User: The target is a protein-tyrosine phosphatase from Mucoromycotina.

Target sequence: MPGLPPLIPPFRFAAVEDNVFRGGFPKLRNLRFIKRLHLKTLLSLTPDPLPEEIQQFCNEQDITMIHLKVDKMKEDNIPLTYTRTIVAIQTIIDPTNLPIYIHCLDGSDVIGLVVGCLRKLEMWNTSSAMGEYLR

Starting minibinder: SLLEEYEAFFRDILAAILSVAIRLIENDDDDDDDDDDELEEELRKAFENLEEFRAFMEEKYEKVKDEDDEESRQYRRLYAQLQRLYKLFRKNR

Predicted complex (target, then binder):
Amino acid sequence: MPGLPPLIPPFRFAAVEDNVFRGGFPKLRNLRFIKRLHLKTLLSLTPDPLPEEIQQFCNEQDITMIHLKVDKMKEDNIPLTYTRTIVAIQTIIDPTNLPIYIHCLDGSDVIGLVVGCLRKLEMWNTSSAMGEYLR
Amino acid sequence: SLLEEYEAFFRDILAAILSVAIRLIENDDDDDDDDDDELEEELRKAFENLEEFRAFMEEKYEKVKDEDDEESRQYRRLYAQLQRLYKLFRKNR
């Protein structure tokens, strides 16, 4: 049995930008990796809050936990999707929340929508109306 | 308070921009139809409002950037959020 515990990132972990990270549901095996991020905020876009063991880790590390309750992605209510996306982006742009880890269950569903919105608007700004205003 | 009013206004502008972005992602239409033109116009109007708000907030920031009271710190914090939003929209990552 290997005696060295590896640093294991959460599933589909990635940096969105400096001090903004995204990925799947954090597990106990991820906590050594997560500790190295020096998080100020952990934003959960999940049906249920974090398990007690993860909450205790966050408390010990002085990580603020924010939970935005979501239903599973199979039958999203469009107005609730917009609200959650807006709150997530507002949280990300507030420098006092950084570094931040944003997660859902598997790292692709709701987080993919938030990141997709940011990327879509970035592409739009580069090629059209926002460029006109920046002139 | 006045600051709360500015924060609400910023939230409304952001909501308008993001709702159009979500509809564009979900309504992936290859044809050039009237729905796409309406979404494009909504987006232009929302960005126009954002730029007007940015210019207003920049003027307020210039008046308070050297002040050391709580209200001035909150203005600077709101302006920093706005600048981060523009940074996110400016570059393809």

Reply: Every structure and effect discussed here is computed, and none comes from a binding measurement.

User: What is the expected affinity change for the binder's Leu85→Tyr variant?

Reply: A decrease. Leu85, in helix 3, only grazes the target's Ile93. Tyrosine may be too bulky there, but the variant has no reliable modelled pose, so the cause is uncertain. The starting design remains the template, the best so far, on which each mutation is made.

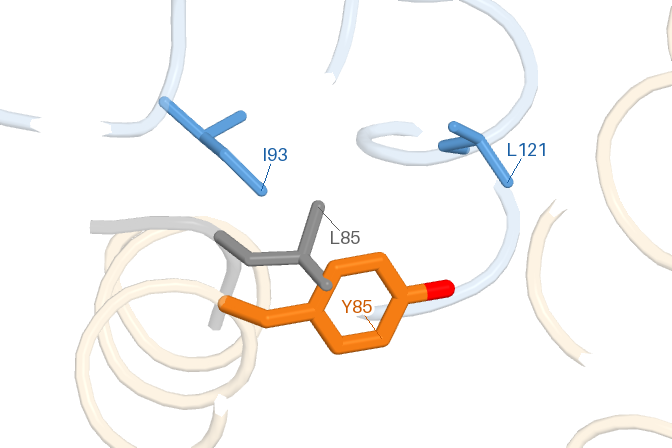
Leu85→Tyr near Ile93 and Leu121, with the old side chain gray, the new one orange and target residues blue. These views use one predicted model apiece and draw its polar contacts as dashes; the description keeps to bonds found in a majority of the models.

User: If I introduce Asn92→Tyr, does predicted binding go down?

Reply: No, it holds steady. Asn92, in the binder's terminal loop, rests against the target's Glu122. Tyrosine also reaches the target's Arg119, but a loosely held tail may gain little from extra contact. The template stays.

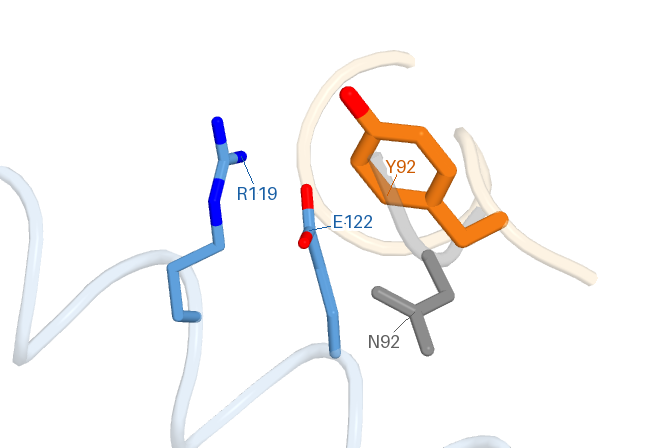
Asn92→Tyr with the target's Arg119 and Glu122.

User: In modelled binding, is Glu48→Lys an improvement or a regression over the template?

Reply: Neither; it performs on par and is not kept. Glu48, in helix 2, lies against the target's Tyr133, while lysine finds no lasting partner. That contact appears dispensable.

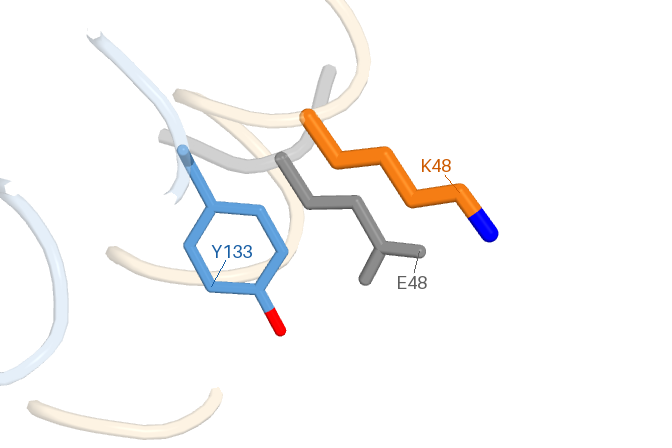
Glu48→Lys with the target's Tyr133.

User: Is Phe89→Met predicted to be a gain-of-affinity mutation?

Reply: Yes, affinity improves. Phe89, in helix 3, packs against the target's Leu121, and methionine touches both Leu121 and Trp124. A flexible nonpolar chain probably follows this hydrophobic surface better than a rigid ring. This variant becomes the template.

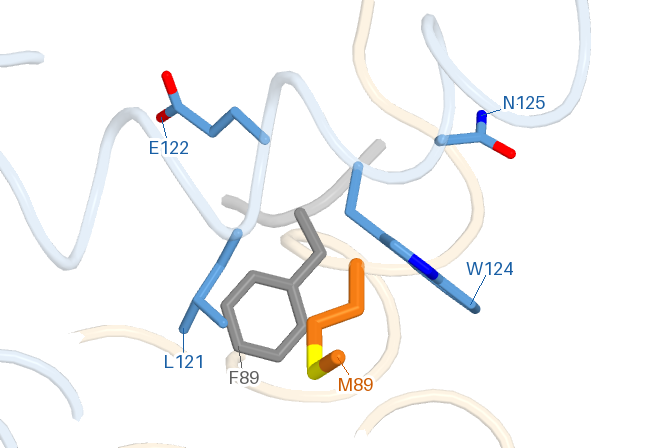
Phe89→Met with the target's Leu121, Glu122, Trp124 and Asn125.

User: Does Ile17→Thr favor binding or disfavor it?

Reply: The prediction disfavors it, so Ile17 stays. Both side chains, in helix 1, only brush the target's Leu121, so that contact does not explain the drop. Threonine's hydroxyl may be a poor match for nonpolar surroundings.

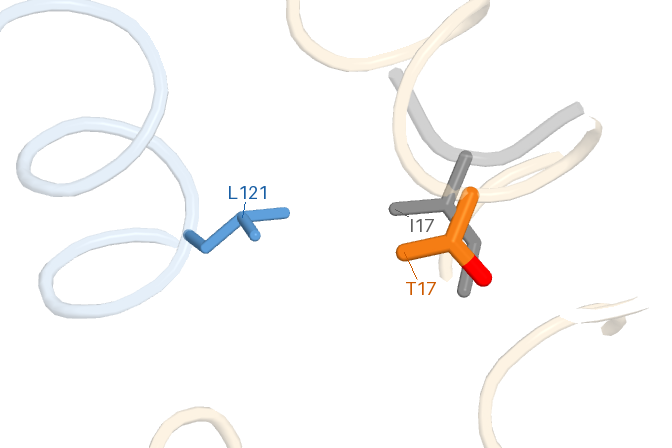
Ile17→Thr with the target's Leu121.

User: How is affinity expected to change with Arg84→His?

Reply: It falls, and the template is unchanged. From helix 3, Arg84 forms a salt bridge with the target's Glu17, hydrogen-bonds to its Ile92 backbone and leans on its Ile93. Histidine gives up the bridge, bonds to the Ile93 backbone instead and packs against Ile93 and Pro95. Its short, stiff ring may fit less comfortably than a pliable chain.

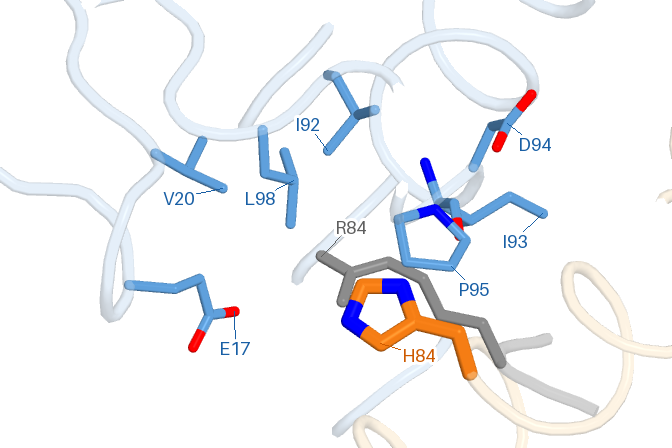
Arg84→His with target residues including Glu17, Ile92, Ile93 and Pro95.

User: If I put in Ala21→Leu, does modelled binding drop?

Reply: No, it stays level. Ala21, in helix 1, hardly reaches the target's Lys120 and Leu121. Leucine packs against both, yet added bulk alone seems to bring no benefit. It is not carried forward.

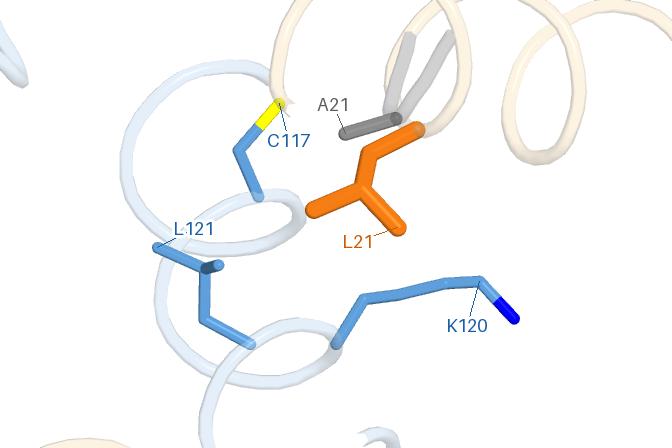
Ala21→Leu with the target's Cys117, Lys120 and Leu121.

User: Is Leu18→Tyr a predicted improvement or a regression?

Reply: A regression, so the template keeps Leu18. This helix 1 residue sits against the target's Ile86, Ile89 and Leu121. Tyrosine retains those contacts and adds Cys117, but its large, polar-tipped ring may crowd this aliphatic patch.

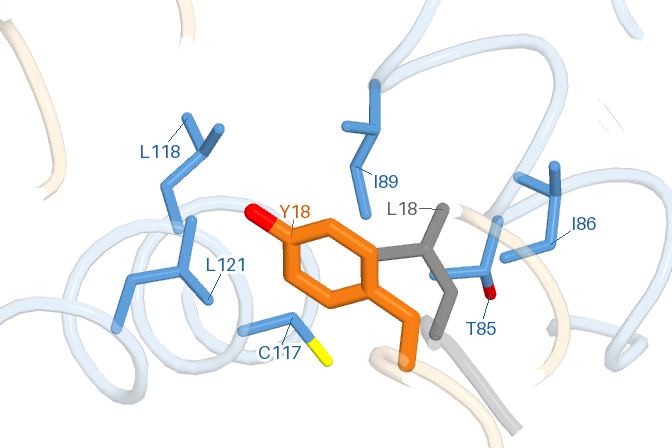
Leu18→Tyr with target residues including Ile86, Ile89, Cys117 and Leu121.

User: Does Arg84→Gln gain affinity in the predictions?

Reply: No, affinity is about the same, and Arg84 stays. Glutamine still packs against the target's Ile93 but loses the Glu17 salt bridge and the bond to the Ile92 backbone. Those links therefore look optional, and histidine's drop more likely reflects its shape.

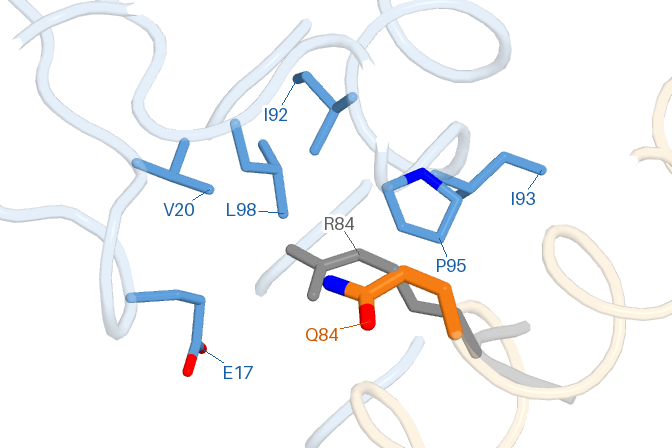
Arg84→Gln with target residues including Glu17, Ile92 and Ile93.

User: Is Arg77→Glu expected to favor binding or disfavor it?

Reply: It strongly disfavors it and is dropped. Arg77, in helix 3, makes a salt bridge with the target's Asp94 and a hydrogen bond to its Thr96. Glutamate would plausibly repel Asp94, though no dependable pose emerges to show this.

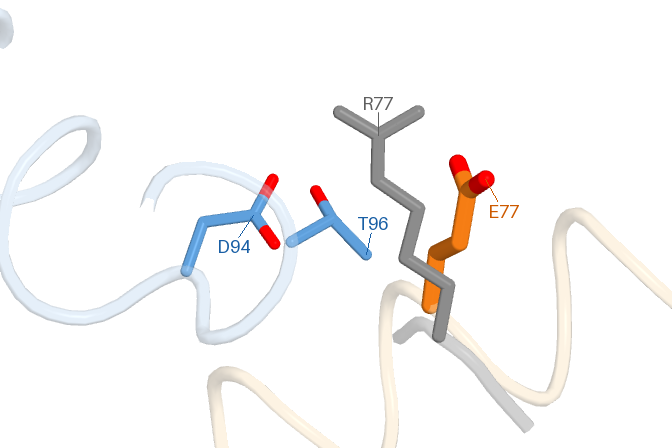
Arg77→Glu with the target's Asp94 and Thr96.

User: What affinity change is computed for Ala21→Pro?

Reply: An increase. Where alanine only skims the target's Lys120 and Leu121, proline nestles against both and against Cys117. Proline usually strains a helix, but here its compact ring, or a local bend, may give a fit that leucine does not. This is the new template.

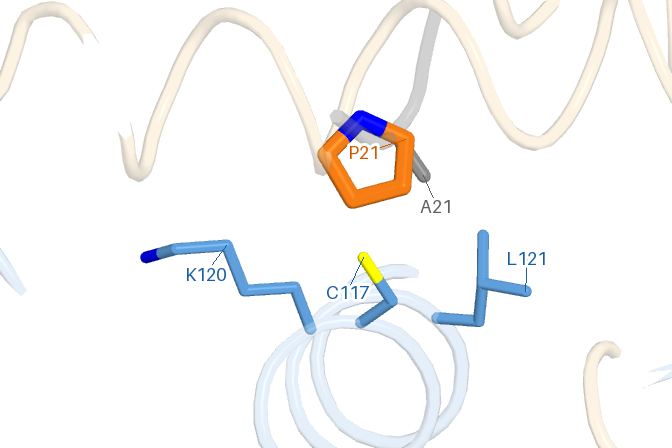
Ala21→Pro with the target's Cys117, Lys120 and Leu121.

User: So if I introduce Arg77→His, does predicted binding go down?

Reply: Yes, it drops sharply, and Arg77 stays. Histidine touches and hydrogen-bonds to the target's Asp94, but the salt bridge and the bond to Thr96 disappear. Together with the glutamate result, this suggests the site needs a long, positively charged side chain.

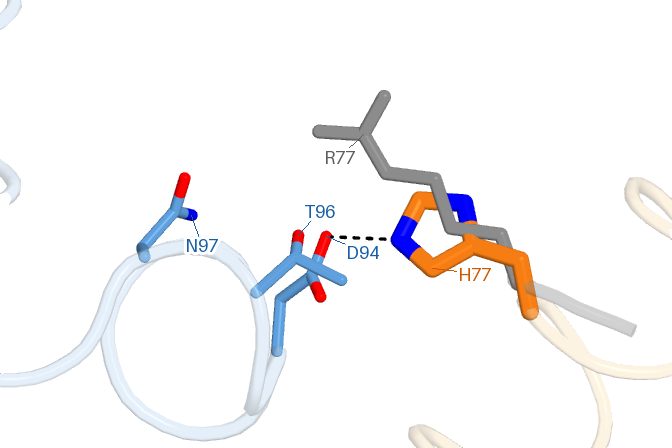
Arg77→His with the target's Asp94, Thr96 and Asn97.

User: Against the template, is Leu85→Phe better or worse in modelled binding?

Reply: Much worse, so it is set aside. Phenylalanine turns leucine's light touch on the target's Ile93 into packing against Ile89 and Ile93. However, the pose shifts: the binder's Leu88 loses the target's Glu122, and the binder's Met89 loses Trp124. Given the tyrosine result too, an aromatic ring seems too large here.

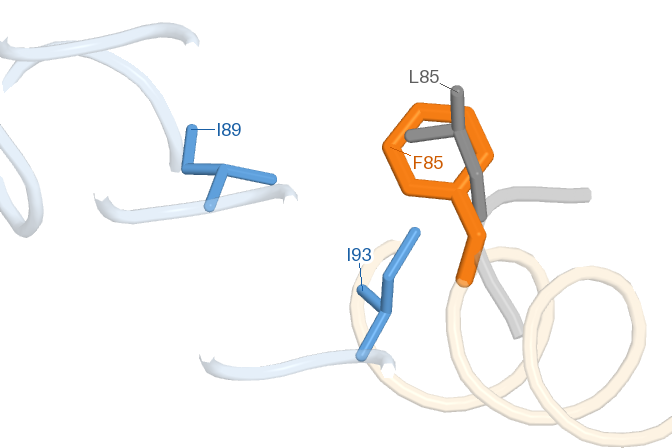
Leu85→Phe with the target's Ile89 and Ile93.

User: Is Leu18→Val expected to raise affinity?

Reply: Yes, affinity improves. Valine keeps leucine's contacts with the target's Ile86 and Ile89 and adds Thr85, while the binder's Leu85 settles against the target's Ile93. A smaller nonpolar side chain may let the helices sit closer, consistent with tyrosine's poor showing. Val18 joins the template.

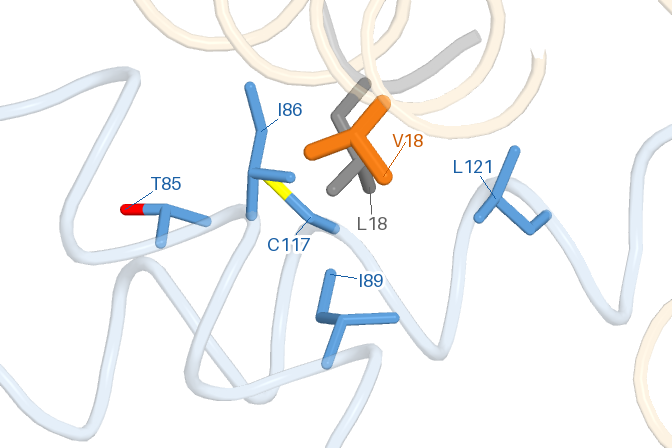
Leu18→Val with target residues including Thr85, Ile86 and Ile89.

User: Do the predictions favor Gln81→Tyr or disfavor it?

Reply: They disfavor it heavily, so Gln81 remains. This helix 3 residue hydrogen-bonds to the target's Gln90 and packs against its Ile93 and Asp94. Tyrosine bonds to the Gln90 backbone instead and adds Pro95. Elsewhere, the binder's Glu40 loses its hydrogen bond to the target's Trp124, and the binder's Leu43 loses Leu121. The ring may gain local contact at the expense of the wider fit.

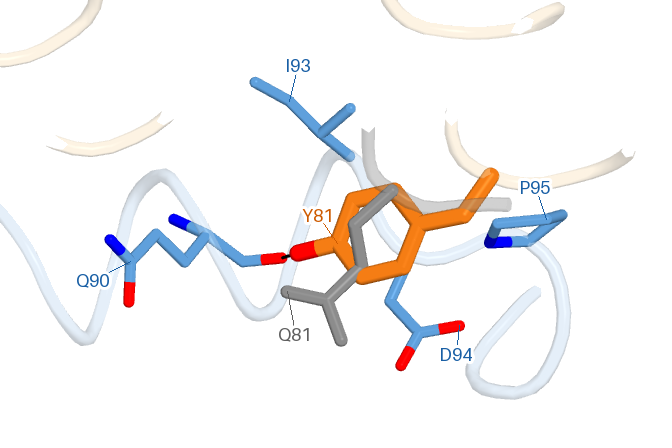
Gln81→Tyr with the target's Gln90, Ile93, Asp94 and Pro95.

User: What is the expected affinity change for Arg84→Tyr?

Reply: A large decrease, and the template stands. Tyrosine trades the salt bridge with the target's Glu17 for packing against Pro95 and Leu98, while keeping Ile93. Since glutamine does without that bridge, ring bulk is the likelier cause. The binder's Pro21 and Ile25 also lose touch with the target's Leu121 and Cys117, respectively.

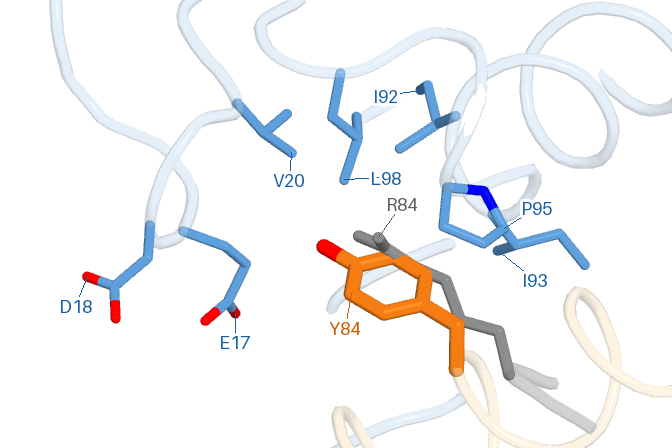
Arg84→Tyr with target residues including Glu17, Ile93, Pro95 and Leu98.

User: Which design comes out best, and what does this target want from a binder?

Reply: The best carries Phe89→Met, Ala21→Pro and Leu18→Val. It is predicted to bind far better than the start, with a confidently modelled interface.

Final sequence: SLLEEYEAFFRDILAAIVSVPIRLIENDDDDDDDDDDELEEELRKAFENLEEFRAFMEEKYEKVKDEDDEESRQYRRLYAQLQRLYKLMRKNR

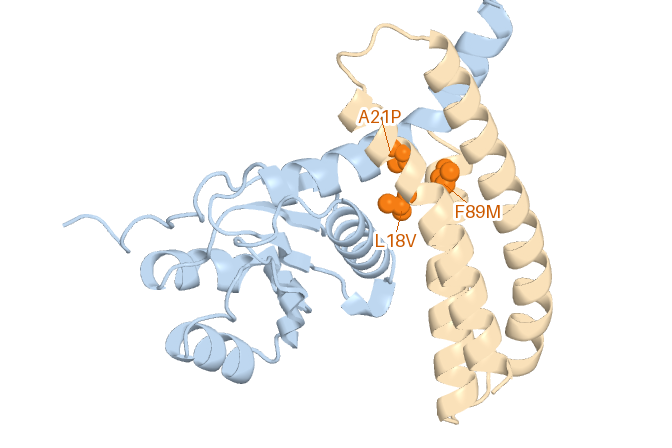
The whole final complex, with the target pale blue, the binder pale orange and side chains that differ from the start as orange spheres.

The predictions favor compact or flexible nonpolar side chains on the target's hydrophobic helices. That means the binder's Val18 against Thr85, Ile86 and Ile89, its Pro21 against Cys117, Lys120 and Leu121, and its Met89 against Leu121 and Trp124. They also favor keeping the binder's Ile17 and Leu85, which pack against Leu121 and Ile93, respectively.

Among polar contacts, they favor the binder's Arg77 facing the target's Asp94 and Thr96, and its Gln81 facing Gln90. Binder position 84 suits a flexible chain, either arginine or glutamine, while positions 48 and 92 tolerate the mutations tried.

They disfavor threonine at binder position 17, losing the positive charge at 77, and aromatic rings at 18, 81, 84 and 85, even where a ring adds contacts.